Biochemist: The target is a K Homology domain-containing protein from Bacillota: MEILDSMLSTIPASRGELSRYAPKILTMTINPDKIRDVIGPSGKQINKIIEDTGVKIDIEQDGTIFISSTEEDMNQKAKKKLLKIL

The starting binder is a nanobody: QVQLVESGGGSVQAGGSLRLSCAASGSTLRRLATAWFRQAPGKGREGVAVIDDRTYYGDAVKGRFTISQDNAKNTLYLQMNSLKPEDTAMYYCAAVFSSLSPGLFFDDDFVPYWGQGTQVTVSS

Numbering runs sequentially along each chain, without an antibody scheme. How does the binder sit?

Structural biologist: All structures and binding effects here come from computation, and none is measured. The nanobody uses its CDR3 loop. Its Ser101 hydrogen-bonds to the backbone of the target's strand residue Ile59 and rests against Glu60. Phe97 lies on the target's Gly43 and Asn47, Leu100 on Ile39 and Ile59, Leu104 on Ile35, Ile59 and Gln61, and Phe110 on Arg36 and Ile39. The binder's Asp107 and Asp109 form salt bridges with the target's helical Arg36, and Asp109 also pairs backbones with Ser42. This design is our first reference, the best so far, against which the next step is compared.

Biochemist: Is the variant with Phe97Gly and Leu100Phe, both in CDR3, predicted to bind more strongly?

Structural biologist: No, more weakly, with no reliable pose. Glycine removes the ring that covers the target's Gly43 and Asn47, while phenylalanine adds bulk beside Ile39 and Ile59. Either could be responsible. The reference stays.

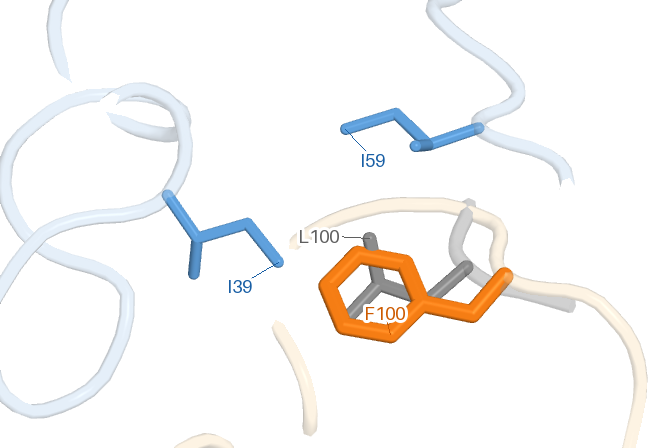
Leu100Phe beside the target's Ile39 and Ile59, with the old side chain gray, the new one orange and target residues blue. These views use one predicted model apiece and draw its polar contacts as dashes; the text follows the consensus of the predictions, so the two can differ.

Biochemist: Do Ser99Thr and Ser101Tyr make the binder stickier?

Structural biologist: No, less sticky in the prediction, and its placement becomes uncertain. Ser99 only grazes the target's strand, whereas Ser101 hydrogen-bonds to it at Ile59. A branched threonine or a large tyrosine may crowd that close approach, so both serines remain.

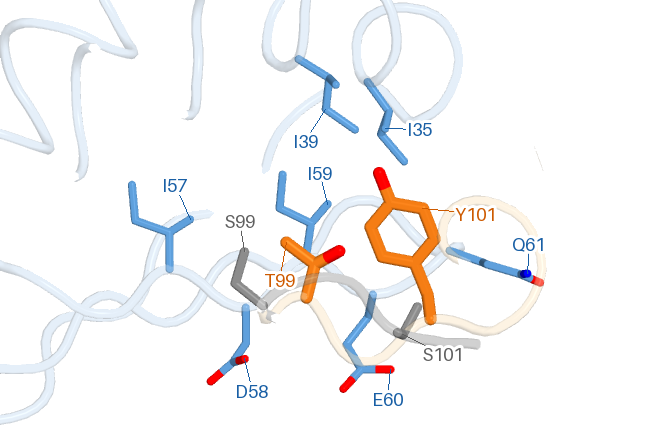
Ser99Thr and Ser101Tyr along target residues Ile57 to Gln61.

Biochemist: After Arg31Glu in CDR1, with Asp107Tyr and Asp109Ser, does predicted binding go down?

Structural biologist: Yes, it goes down, and no clear pose emerges. Arg31 has no lasting target contact, but both aspartates pair with the target's Arg36. Neutral replacements cannot form salt bridges, which may matter, though the mutations are not separated. We keep the reference.

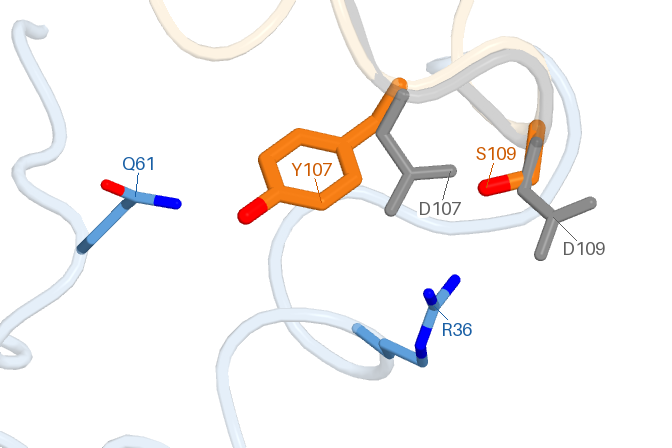
Asp107Tyr and Asp109Ser near the target's Arg36 and Gln61, laid onto the earlier pose.

Biochemist: Would you keep Phe97Leu with Asp109Glu, or drop them?

Structural biologist: Keep them as the new reference, since predicted binding improves. The longer Glu109 retains the salt bridge to the target's Arg36 and the backbone bond to Ser42, and now also lies against Arg36. Leu97 makes lighter contact than the ring does. The binder's Ser101 trades a hydrogen bond to the Ile59 backbone for one to Gln61, and Asp107 loses its salt bridge. Glutamate's reach may help, but the credit is shared.

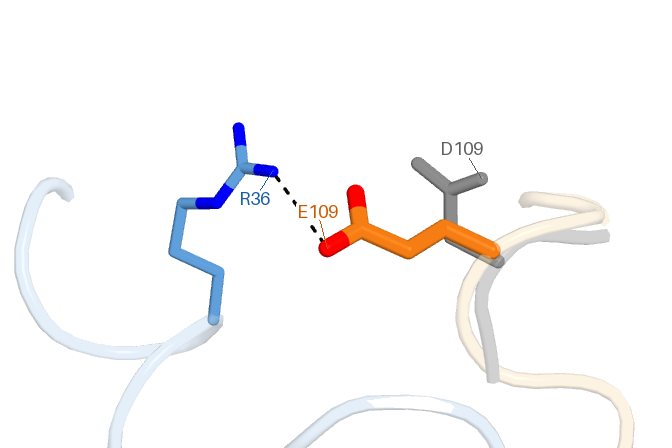
Asp109Glu beside the target's Arg36.

Biochemist: Does Ser99Asn alone make it bind better?

Structural biologist: Yes, computed binding goes up. In the current reference, Ser99 hydrogen-bonds to the backbone of the target's Ile57 and Ile59. Asparagine preserves that and adds packing against Asp58, a plausible source of the gain. Asn99 is carried forward.

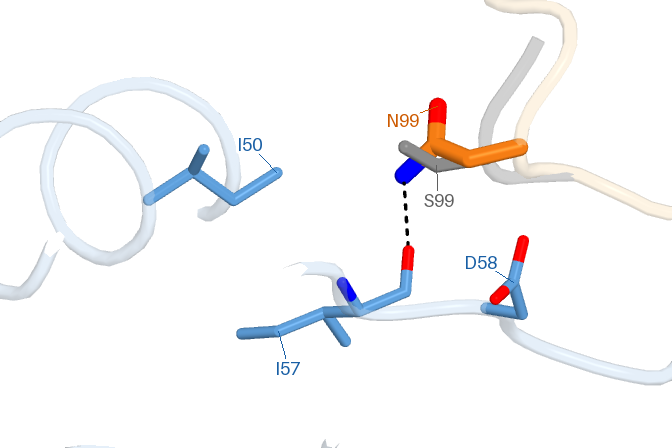
Ser99Asn near the target's Ile50, Ile57 and Asp58.

Biochemist: Is Leu104Lys with Phe110Val an upgrade?

Structural biologist: No, a large predicted downgrade, without a dependable pose. Lysine brings charge to where leucine covers the target's Ile35 and Ile59, and valine has less reach than the ring lying across Arg36 and Ile39. Both probably erode hydrophobic contact, and neither is kept.

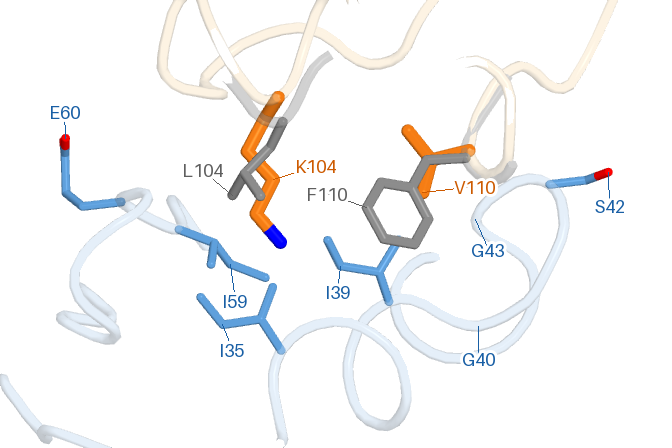
Leu104Lys and Phe110Val near the target's Ile35, Ile39 and Ile59, laid onto the earlier pose.

Biochemist: Are Asn99Asp and Leu104Asp expected to strengthen binding?

Structural biologist: No, it appears far weaker, and the binder cannot be placed with confidence. Asp99 would put a negative charge beside the target's Asp58, and Asp104 another against its nonpolar Ile35 and Ile59. Repulsion and the cost of stripping water from a charge are both plausible. The reference holds.

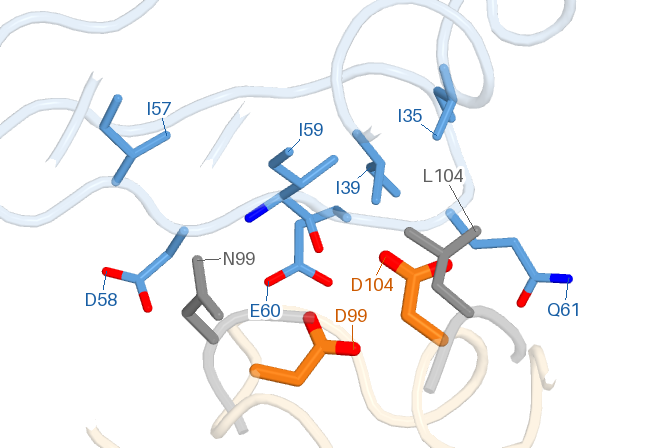
Asn99Asp and Leu104Asp near the target's Ile35, Asp58 and Ile59, laid onto the earlier pose.

Biochemist: Do Leu100Val and Phe110Ile give a stickier binder?

Structural biologist: No, it is modelled as much less sticky, with no settled pose, so we discard it. Both original side chains meet the target's Ile39. Their replacements are still hydrophobic, but smaller and branched next to the backbone, which suggests that shape matters too.

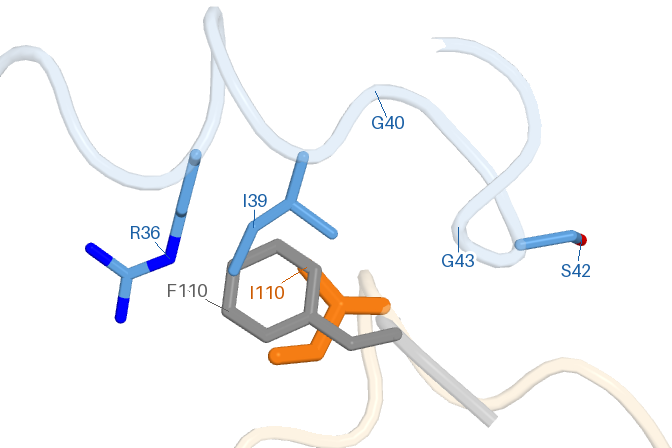
Phe110Ile near the target's Arg36, Ile39 and Ser42.

Biochemist: With Leu100Lys and Gly103Asp, does binding fall?

Structural biologist: Yes, the prediction falls steeply, and the pose is unresolved. Lysine places a charge where leucine meets the target's Ile39 and Ile59. Gly103 only brushes Gln61, but replacing it could restrict the loop's bend. Both are left behind.

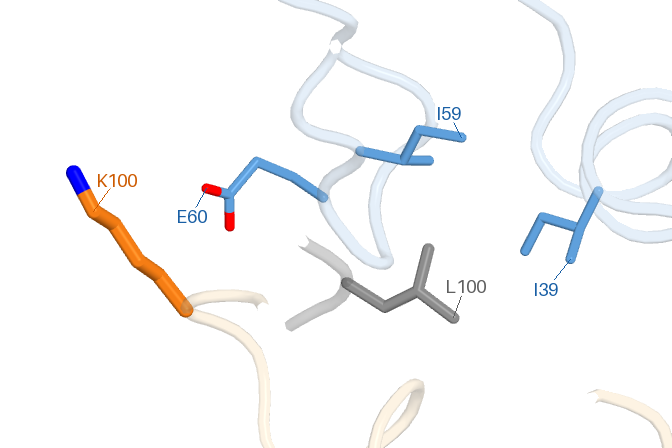
Leu100Lys near the target's Ile39, Ile59 and Glu60, laid onto the earlier pose.

Biochemist: Keep or drop Arg31Asn, Val111Phe and Pro112Ala?

Structural biologist: Drop them, as predicted binding suffers badly and no trustworthy pose remains. Arg31 now skims the target's Ile50 and Lys56, while Val111 and Pro112 skim Ser42. Such faint contacts don't explain so large a loss, though a change in loop shape might.

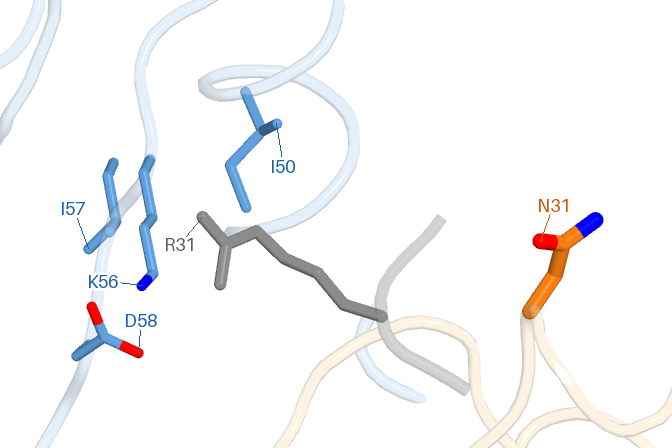
Arg31Asn near the target's Ile50 and Lys56, laid onto the earlier pose.

Biochemist: Does it bind better with Asn99Gly, Leu100Val and Ser101Met?

Structural biologist: No, far worse by prediction, and its position is unclear. All of these face the target's strand. Glycine gives up packing on Asp58, valine shortens the reach toward Ile39 and Ile59, and methionine lacks the hydroxyl that bonds to the Gln61 backbone. The blame cannot be divided, and the reference stands.

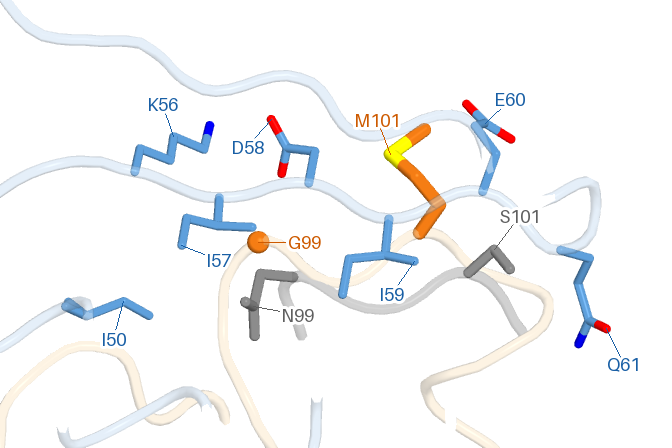
Asn99Gly and Ser101Met along target residues Lys56 to Gln61.

Biochemist: Are Val96Thr, Asn99Gly and Val111Ile an upgrade?

Structural biologist: Yes, a predicted upgrade, and the new reference. The pose shifts. Val96 has no steady contact, but threonine's hydroxyl hydrogen-bonds to the target's Asn47. Leu97 also bonds to Asn47 through its backbone and settles on Ile50. Gly99 pairs backbones with Ile57 and Ile59, and Ile111 stays peripheral. These contacts seem to outweigh Leu100 leaving Ile39 and the binder's Asp52 nearing the target's Asp58. Glycine at 99 is evidently tolerable in this company.

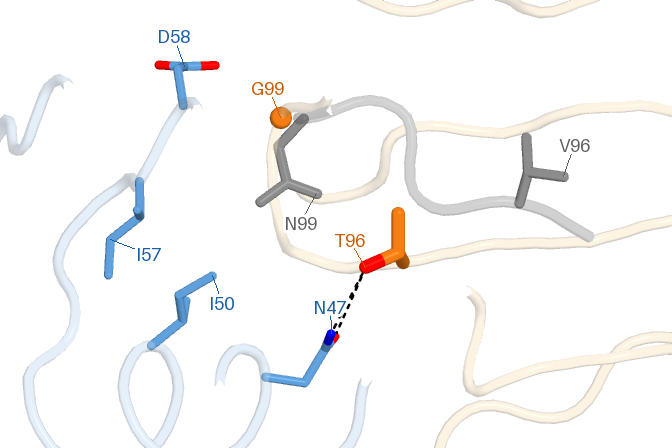
Val96Thr and Asn99Gly near the target's Asn47, Ile50, Ile57 and Asp58.

Biochemist: Is the variant with Ser98Ala, Gly99Asn and Asp107Arg predicted to bind more strongly?

Structural biologist: Yes, and it becomes the reference. Ala98, like serine, rests on the target's Ile46, a nonpolar partner that should suit it. Asn99 keeps the backbone pairing while packing against Asp58 and hydrogen-bonding to it. Leu100 regains Ile39, and the binder's Asp53 replaces Asp52 near Asp58. Asp107, which in the outgoing reference again bridges to the target's Arg36, becomes a like charge beside it. That salt bridge appears dispensable, but arginine itself need not be helping.

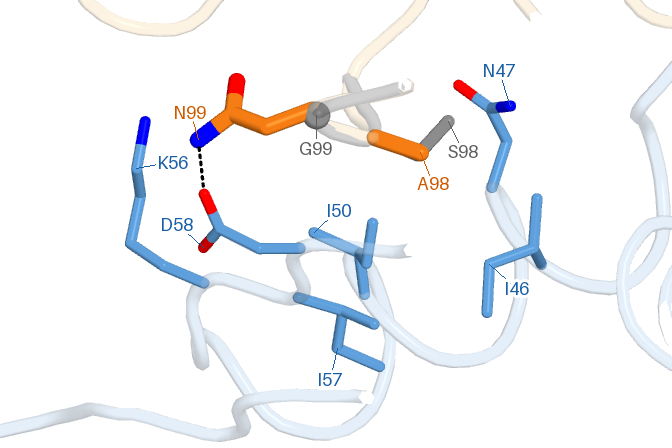
Ser98Ala and Gly99Asn near the target's Ile46, Ile57 and Asp58.

Biochemist: Does Leu100Phe by itself make the binder stickier?

Structural biologist: No, less sticky in the model. The ring meets the target's Ile39 and Ile59 just as leucine does, so the contacts alone don't explain it. A flat, rigid side chain may fit there less well. Leucine stays.

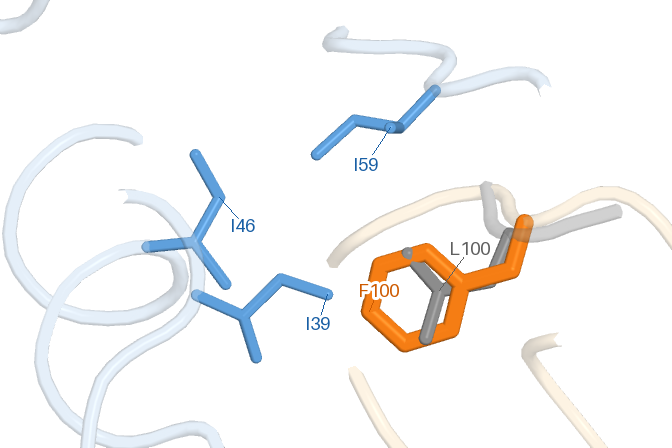
Leu100Phe among the target's Ile39, Ile46 and Ile59.

Biochemist: And after Leu100Thr, does binding go down?

Structural biologist: Yes, sharply, according to the prediction. The short, polar threonine loses the target's Ile39 and hardly reaches Ile59. Taken with phenylalanine, this suggests the site needs both leucine's hydrophobic reach and its shape, so we retain it.

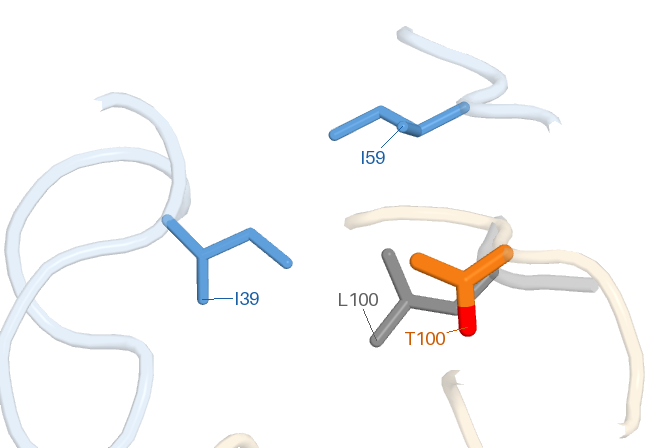
Leu100Thr beside the target's Ile39 and Ile59.

Biochemist: Would you keep or drop Tyr113Phe, at the end of CDR3?

Structural biologist: Either way, since predicted binding hardly shifts. Tyrosine lightly touches the target's Asn47 and Glu51, and phenylalanine only Asn47. The hydroxyl seems to contribute little, and the reference keeps Tyr113.

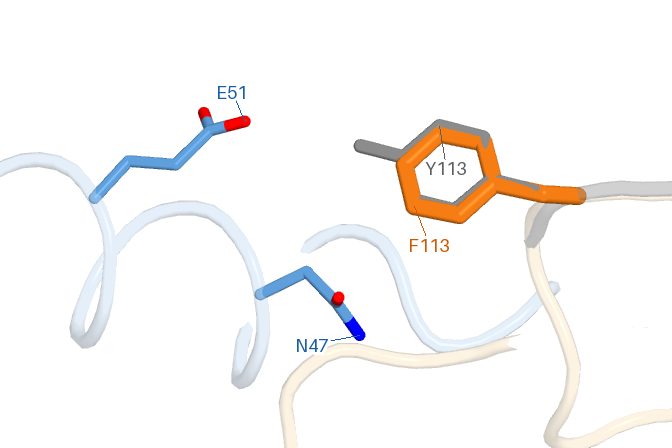
Tyr113Phe near the target's Asn47 and Glu51.

Biochemist: Do Phe110Val and Ile111Tyr improve binding?

Structural biologist: No, computed binding is much worse. Val110 still meets the target's Ile39 but loses Arg36, and Tyr111 merely grazes Ser42. Leu100 also leaves Ile39, and Glu109 loses its backbone bond to Ser42. New packing of the binder's Pro112 on Lys44 and Asn47 does not compensate. Losing the ring is a likely cause, though it isn't isolated. Neither mutation is adopted.

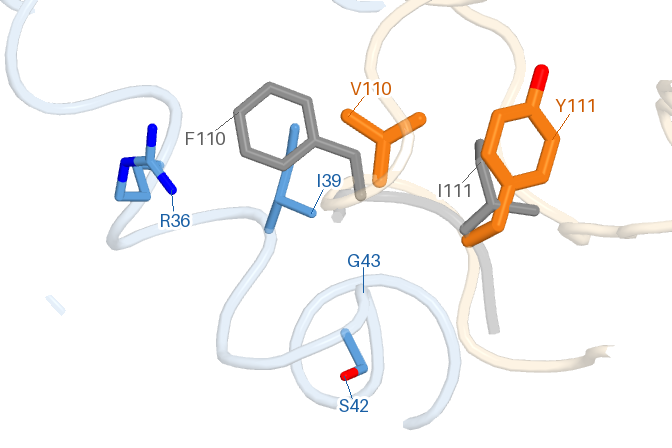
Phe110Val and Ile111Tyr near the target's Arg36, Ile39 and Ser42.

Biochemist: Is Leu32Tyr in CDR1, together with Asn99Ser, an upgrade?

Structural biologist: Yes, a predicted upgrade, and both are kept. Ser99 holds the backbone pairing with the target's Ile57 and Ile59 and still packs on Asp58, though without hydrogen-bonding to it. Neither residue at 32 has a steady target contact, while Pro112 gains packing on Asn47. The contacts don't clearly explain the gain. Since asparagine beats serine in an earlier step, the preference at 99 may depend on its surroundings, or Tyr32 may act indirectly.

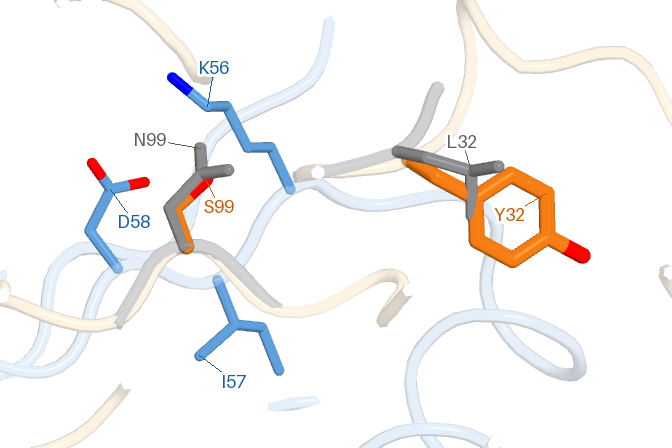
Leu32Tyr and Asn99Ser, with the target's Lys56, Ile57 and Asp58.

Biochemist: Which design is best overall?

Structural biologist: That last variant, which has a confidently modelled interface and is predicted to bind far better than the start: QVQLVESGGGSVQAGGSLRLSCAASGSTLRRYATAWFRQAPGKGREGVAVIDDRTYYGDAVKGRFTISQDNAKNTLYLQMNSLKPEDTAMYYCAATLASLSPGLFFRDEFIPYWGQGTQVTVSS

It carries Leu32Tyr, Val96Thr, Phe97Leu, Ser98Ala, Asp107Arg, Asp109Glu and Val111Ile. In its complex, Asp53 in CDR2 forms a salt bridge with the target's Lys56, while Glu109 keeps its backbone bond to Ser42 but no longer bridges to Arg36.

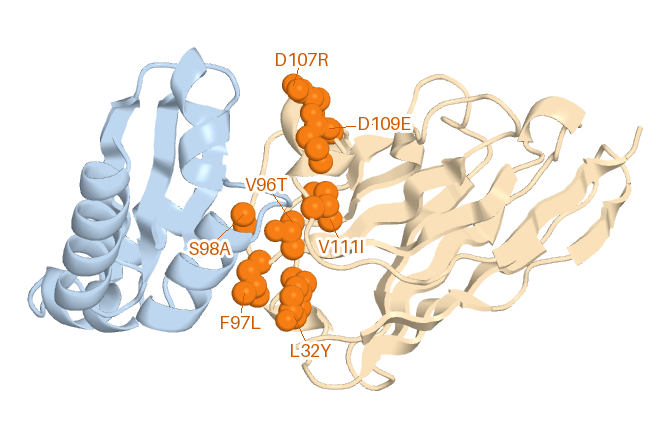
The final complex, with the target pale blue, the binder pale orange and side chains that differ from the start as orange spheres.

Biochemist: So what does this target want from a binder?

Structural biologist: The predictions favor a CDR3 that pairs its backbone with the target's strand at Ile57 and Ile59. That goes with a small, neutral residue at binder position 99, where serine, asparagine and glycine each work in some setting, and with Ser101 bonding to the Gln61 backbone.

They also favor hydrophobic cover from Leu100 on the target's Ile59, Leu104 on Ile35 and Ile59, and Phe110 on Arg36 and Ile39. The evidence is most direct for Leu100, the only one of these mutated alone. Along the target's helix, the preferred set is Thr96 bonding to Asn47, Leu97 against Ile50 and a small Ala98 on Ile46. Salt bridges to Arg36 appear optional.

The predictions argue against a ring or a short polar residue at 100. From combined mutations, and so less firmly, they also discourage charges at 100 or 104, an acid at 99, bulk at 101, aromatics at 111 and smaller side chains at 110.